Side-chain requirements of a nanobody site on a Halomonas phage tail assembly protein

The site on the Halomonas phage tail assembly protein posed a problem of mixed chemistry. Its strands and loops carried many acidic side chains, interspersed with arginines and small nonpolar patches. A binder had to cover those patches without stranding the neighbouring charges, which are costly to remove from water. All structures and binding effects described here were computed predictions rather than measurements.

The target sequence was: MDEHGTPEYLTYSGDGHCDIELDRMVTLASGVEVGALRMREPTVEDQVRHDEAKGSEAAKEIATMAHLCEMSPDDIKRLPLKSYKRLQEAYQGFLL

The starting binder, a 125-residue nanobody, was: QVQLQESGGGLVQPGGSLRLSCAASGLTFSIRRMGWFRQAPGKEREFVAMIFRRTGLTDYADSVKGRFTISRDNGKNTVYLQMDSLKPEDTAVYYCAAGSKLTQYHREPEQYDSWGQGTQVTVSS

Computed backbone of the complex, before any changes:
Amino acid sequence: MDEHGTPEYLTYSGDGHCDIELDRMVTLASGVEVGALRMREPTVEDQVRHDEAKGSEAAKEIATMAHLCEMSPDDIKRLPLKSYKRLQEAYQGFLL
Amino acid sequence: QVQLQESGGGLVQPGGSLRLSCAASGLTFSIRRMGWFRQAPGKEREFVAMIFRRTGLTDYADSVKGRFTISRDNGKNTVYLQMDSLKPEDTAVYYCAAGSKLTQYHREPEQYDSWGQGTQVTVSS
Repeated sequence: MDEHGTPEYLTYSGDGHCDIELDRMVTLASGVEVGALRMREPTVEDQVRHDEAKGSEAAKEIATMAHLCEMSPDDIKRLPLKSYKRLQEAYQGFLL
Repeated sequence: QVQLQESGGGLVQPGGSLRLSCAASGLTFSIRRMGWFRQAPGKEREFVAMIFRRTGLTDYADSVKGRFTISRDNGKNTVYLQMDSLKPEDTAVYYCAAGSKLTQYHREPEQYDSWGQGTQVTVSS
């Protein structure tokens, strides 16, 4: 945690993004190795897209995370759960 | 404003070793990652290796895996590239780079906002 209660692995920028450090390198479905991800701030349009999407709640959340991080749903599904939890935390930080 | 200074380049025979250093100065608190790129004459600048400043996680181009090792000092403002088992195709100008933002595209030169002047590495018999 930094001095403002934000986890050290999350950095919110003034340009509407959150930088998310991972605890390990992850190979995405494309074969690309990543150690960090970048999420844009969700909009009302993103929430509408989520609410109108079909599929399980898990599938809809994965699609939303993929959209916000400019990744594919397959890339998100390849993440360790610990890494995915960091995405969830980053998303929640935009809502506060 | 971050300044990067490379050192340690030179001439070496195939199979030999070199160690490059890159010292960062200036507003170094902004650095999130540091890495090495290289450019041979007539070719595009290509990714070699990088290290995330806080986590220490590393990534390498496939062409150098197992032969090159990126590391950092305790202050995290100096990075090293240990180059072993050097081949003639490793001949290039090696550039140190630093990035102030985290991204999944860390192999792309456009994602780095500070660059050194380069140090020549020549591998020839």

Residues were numbered sequentially along each chain, not by an antibody convention. In the starting model, the binder's CDR2 loop lay against target residues Glu8, Glu21, Asp23 to Met25, Gly35 and Ala36, while CDR3 met Asp15, Asp19, Glu21, Val34, Ala36 and Cys69. Every mutation was made in the binder, and each mutant was compared with its parent, the best design up to that point.

The first mutation was Lys101 to Asn, in CDR3. The lysine formed a salt bridge with target Asp15 but also lay near the like charge of Arg38. In terms of predicted binding, this was a large step backward from the parent. The mutant could not be placed on the target with confidence. Asparagine may have been too short to engage either of these target residues.

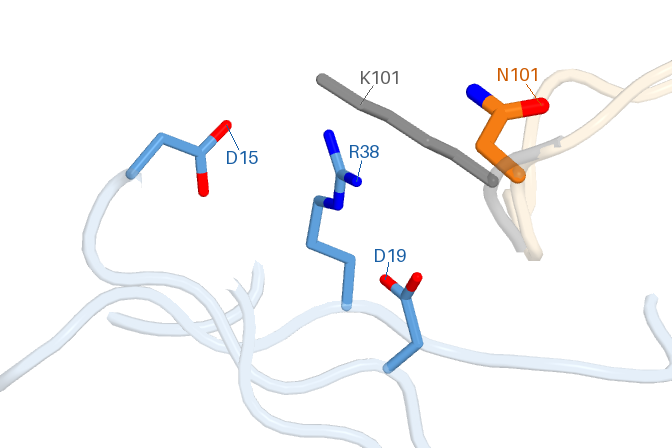
Lys101 to Asn beside target Asp15, Asp19 and Arg38, with the old side chain in gray, the new one in orange and target residues in blue. In every panel, a dashed line is a polar contact in that particular model; the text goes by what most predictions agree on, which may be fewer bonds.

The next mutant combined Phe52 to Ser with Lys101 to Arg. Phe52, in CDR2, rested on target Gly35 and Ala36, and Lys101 paired with Asp15. With these mutations introduced, the model gave much looser binding. No reliable arrangement of the complex emerged. Serine would have left the small target residues uncovered, and arginine might have crowded Arg38, but the effects could not be separated.

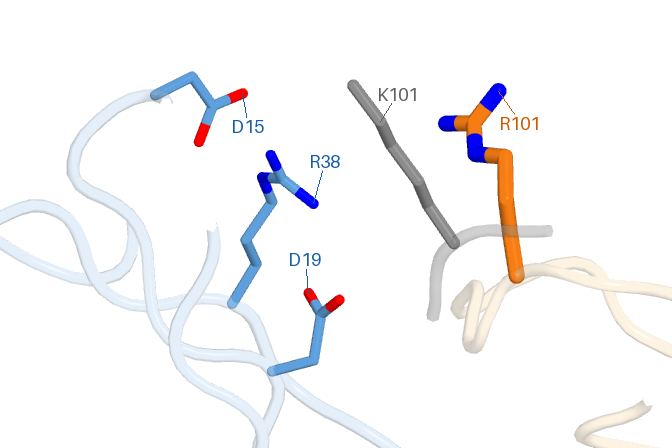
Lys101 to Arg, with target Asp15, Asp19 and Arg38.

Leu57 to Tyr was then paired with His106 to Tyr. Leu57, in CDR2, lay against the target loop formed by Asp23, Arg24 and Met25, whereas His106, in CDR3, only grazed Met25 and Glu33 to Gly35. The pair was predicted to be highly unfavorable for binding. The mutant's position on the target was uncertain. Added bulk around Met25 was a plausible cause, although this mutant could not show which tyrosine mattered.

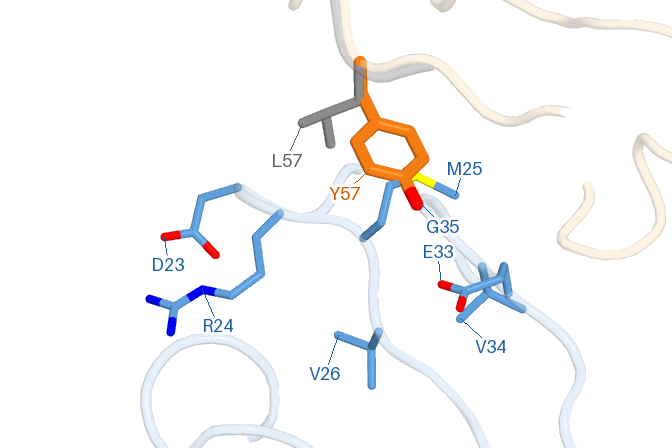
Leu57 to Tyr, laid onto the parent's pose, with target Asp23 to Val26 and Glu33 to Gly35.

Another mutant carried Leu102 to Tyr and Arg107 to Lys, both in CDR3. Leu102 packed against target Asp19, Glu21 and Ala36 and made a backbone hydrogen bond to Asp19, while Arg107 had no lasting contact. Compared with the parent, these mutations produced far looser computed binding. The model offered no dependable complex. The ring may have been too large for the leucine's space, though a contribution from Lys107 could not be excluded.

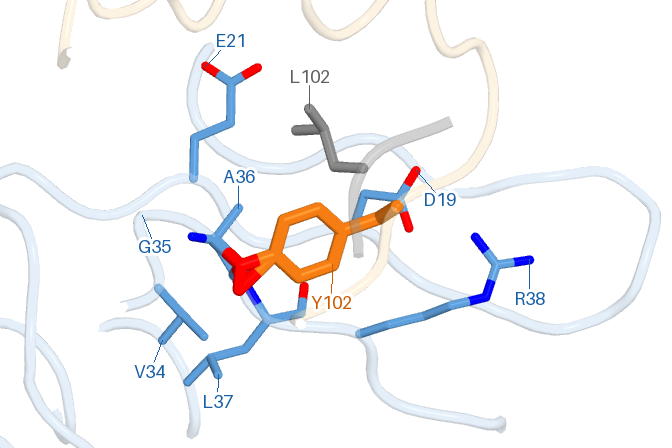
Leu102 to Tyr, with target Asp19, Glu21 and Val34 to Arg38.

Leu102 to Asn, made alone, placed a polar group of similar size where leucine had touched target Asp19, Glu21 and Ala36. This mutant was predicted to bind less strongly than the parent. Asn102 kept the backbone hydrogen bond and the packing on Asp19 and Ala36, but exchanged packing on Glu21 for a hydrogen bond to it. The new bond apparently did not repay the loss of nonpolar contact, perhaps because an amide must give up water to form it.

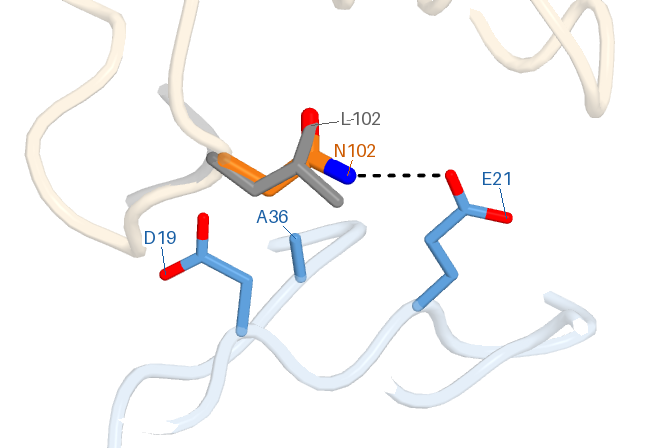
Leu102 to Asn, with target Asp19, Glu21 and Ala36.

Lys101 to Tyr replaced the cation between target Asp15 and Arg38 with an aromatic ring. In terms of modelled binding, it was neither a gain nor a loss, and the parent was retained. Tyr101 gave up the salt bridge and packed on Arg38. Elsewhere, binder Gln104 gained contact with target Leu37, and binder Tyr105 hydrogen-bonded to the backbone of Glu70. The salt bridge thus seemed replaceable, provided that the new side chain was large enough to find another partner.

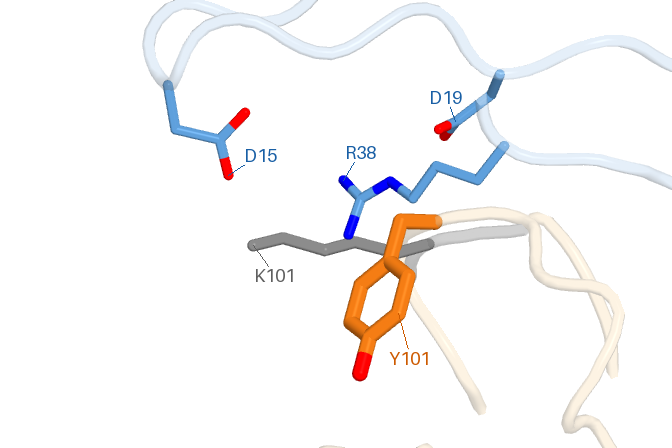
Lys101 to Tyr, with target Asp15, Asp19 and Arg38.

Leu102 to Val was next combined with Tyr105 to Trp. Leu102 sat among target Asp19, Glu21 and Ala36, and Tyr105 brushed Glu70. When these mutations were introduced, predicted binding became much looser. No trustworthy placement was obtained. Valine is shorter than leucine and branches closer to the backbone, so it may have filled the space poorly, but the larger tryptophan could also have been responsible.

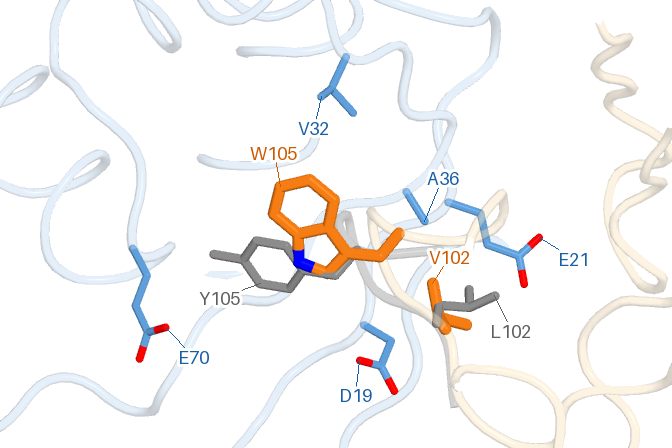
Leu102 to Val and Tyr105 to Trp, with target Asp19, Glu21, Val32, Ala36 and Glu70.

Leu57 to Tyr was then tested by itself, at the contact with target Asp23, Arg24 and Met25. It was computed to be strongly unfavorable for binding. Again the complex could not be modelled with confidence. This mutation was therefore sufficient to account for the earlier result with Tyr106, and the target loop probably could not accommodate a long, flat ring in place of leucine.

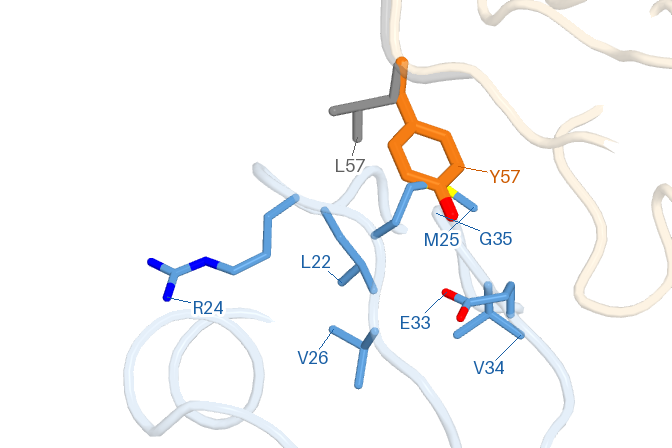
Leu57 to Tyr, laid onto the parent's pose, with target Leu22, Arg24 to Val26 and Glu33 to Gly35.

Thr55 to Tyr enlarged a CDR2 residue that rested on target Glu21. Relative to the parent, it produced far looser predicted binding. The binder found no well-defined position. Since binder Arg54 and Leu102 also converged on Glu21, there may have been little room for a ring.

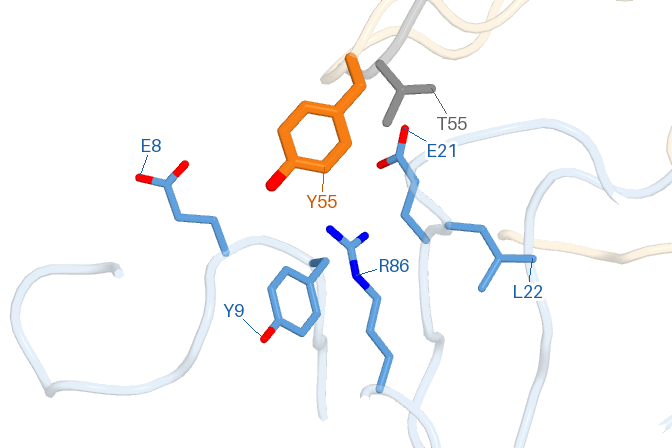
Thr55 to Tyr, with target Glu8, Tyr9, Glu21, Leu22 and Arg86.

Phe52 to Tyr added a hydroxyl to the ring lying on target Gly35 and Ala36. This mutant was predicted to bind more strongly, and it became the parent. Tyr52 preserved the original packing, extended it to Met25 and hydrogen-bonded to the backbone of Gly35 and Ala36. Binder Tyr105 also gained a hydrogen bond to the backbone of target Glu70, and binder His106 settled against Val34. Small residues leave the main chain accessible, which probably allowed the hydroxyl to find polar partners without displacing the ring.

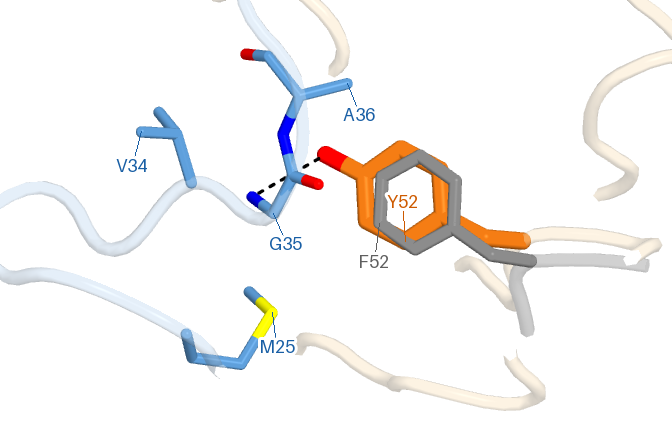
Phe52 to Tyr, with target Met25, Val34, Gly35 and Ala36.

Arg32 to Ile and Leu57 to Ile were introduced together on this parent. Arg32, in CDR1, formed salt bridges with target Asp19 and Glu21, and Leu57 now rested on Arg24 and Met25. In terms of computed binding, the pair was a large step backward. It yielded no credible complex. A nonpolar side chain would have been poorly suited to the acidic strand, and altered branching might have disturbed the fit at Met25, but neither cause was isolated.

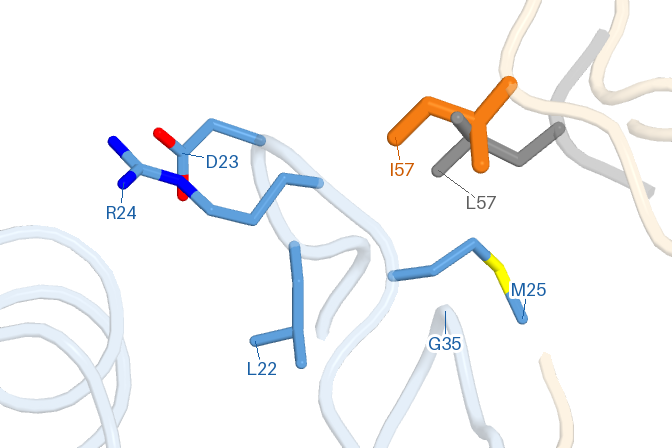
Leu57 to Ile, with target Leu22 to Met25 and Gly35.

The following mutant combined Arg53 to Lys, in CDR2, with Thr103 to Ser, in CDR3. Arg53 had no persistent contact, and Thr103 only skimmed target Ala36. With these mutations the model gave tighter binding, and both were carried forward. Lys53 likewise lacked a steady contact, while Ser103 packed on target Arg38. Binder Gln104 gained a main-chain hydrogen bond with Ala36 and contact with Leu37. Binder Tyr105 shifted its hydrogen bond from the backbone of Glu70 to the side chain, and binder Thr55 lost contact with Glu21. Removing a methyl group may have let CDR3 settle against the target strand, although neither mutation was tested alone.

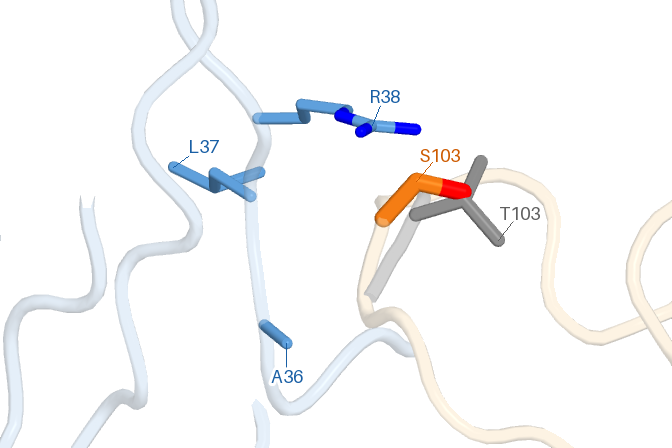
Thr103 to Ser, with target Ala36, Leu37 and Arg38.

Arg32 to Lys kept the charge of a residue that hydrogen-bonded to target Thr11 and paired with Asp19 and Glu21. It was predicted to be neutral for binding and was not retained. Lys32 preserved the bond to Thr11 but lost the salt bridges, and binder Gln104 lost its main-chain bond with Ala36. The contacts did not explain the tolerance, though a nearby positive charge may have sufficed without direct pairing.

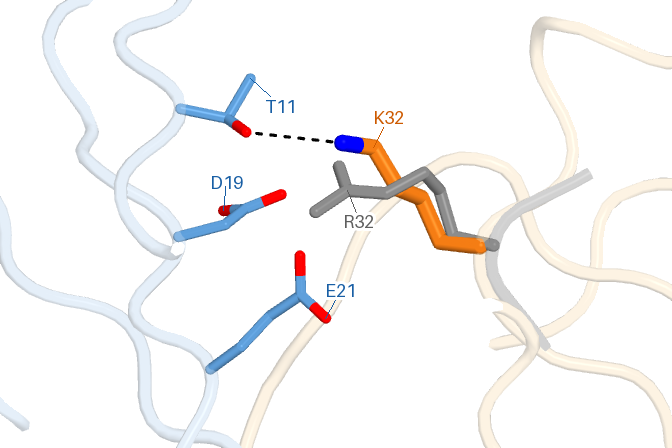
Arg32 to Lys, with target Thr11, Asp19 and Glu21.

Leu57 to Thr put a smaller, polar residue at the contact with target Arg24 and Met25. Compared with the parent, it produced much looser modelled binding. The binder's placement became unreliable. Since both a larger and a smaller replacement had now fared badly, the target loop appeared to select for leucine's size and nonpolar shape.

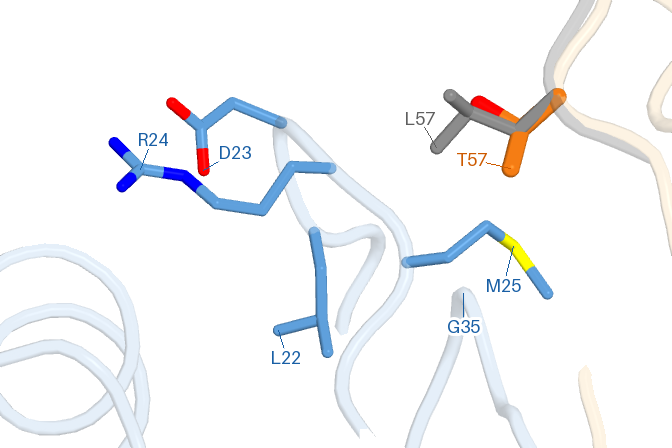
Leu57 to Thr, laid onto the parent's pose, with target Leu22 to Met25 and Gly35.

Arg54 to Pro was combined with Lys101 to Ser. Arg54, in CDR2, packed against and formed salt bridges with target Glu8 and Glu21, and Lys101 paired with Asp15. This mutant was predicted to bind far less strongly. The binder shifted, leaving Pro54 against Glu21 and Ser101 scarcely reaching Asp19. Binder Arg32 lost its salt bridges, binder Tyr52 moved from Met25 to Glu21, and binder Thr55 met Glu8 and Tyr9. Removing so much positive charge opposite an acidic surface probably loosened the pose, although proline could also have reshaped the loop.

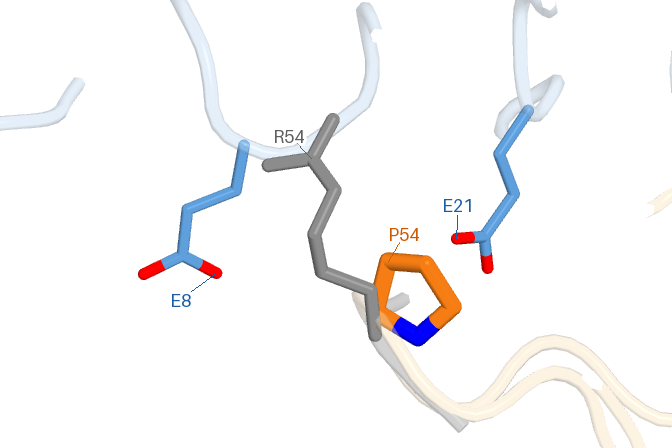
Arg54 to Pro, with the parent laid onto the new pose, beside target Glu8 and Glu21.

Arg33 to Ala shortened a residue assigned to CDR1 that had no stable contact with the target. In terms of predicted binding, it was an improvement over the parent and was kept. Ala33 made no steady contact either, and binder Gln104 lost its packing on target Val34 and Leu37. The contacts did not account for the gain, which may have arisen indirectly within the nanobody.

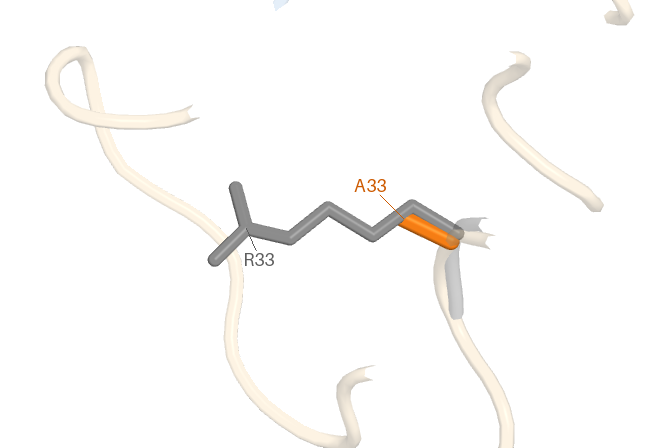
Arg33 to Ala, with no target residue close enough to be drawn.

This mutant was the best design overall, and its predicted binding was far better than that of the starting nanobody. It carried Arg33 to Ala, Phe52 to Tyr, Arg53 to Lys and Thr103 to Ser, and its interface was modelled with confidence.

Its sequence was: QVQLQESGGGLVQPGGSLRLSCAASGLTFSIRAMGWFRQAPGKEREFVAMIYKRTGLTDYADSVKGRFTISRDNGKNTVYLQMDSLKPEDTAVYYCAAGSKLSQYHREPEQYDSWGQGTQVTVSS

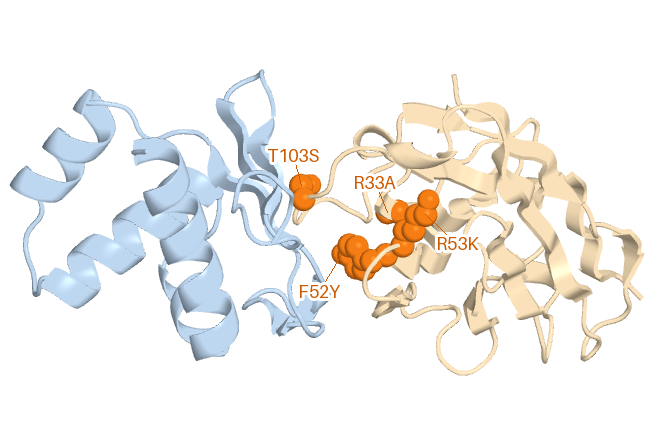
The final complex, with the target in pale blue, the binder in pale orange and side chains that differ from the start as orange spheres.

Taken together, the predictions favored closely fitted nonpolar contacts supported by hydrogen bonds to the target backbone. They favored leucine at binder position 57, against target Arg24 and Met25, and at 102, against Asp19, Glu21 and Ala36. Position 52 was best served by tyrosine, which covered Met25 and Gly35 and bonded to the Gly35 backbone. In the final CDR3, a small Ser103 lay against target Arg38, Gln104 bonded to the backbone of Ala36, Arg38 and Cys69, Tyr105 engaged Glu70, and His106 met Glu33 and Val34.

Facing the target's acidic residues, the favored design kept cations at binder positions 32, 54 and 101, although lysine served as well as arginine at 32, and tyrosine as well as lysine at 101. Away from the contacts, alanine was preferred to arginine at 33. The predictions argued against tyrosine at 55 or 57, small polar residues at 57 or 101, an amide in place of Leu102, and the simultaneous removal of the charges at 54 and 101.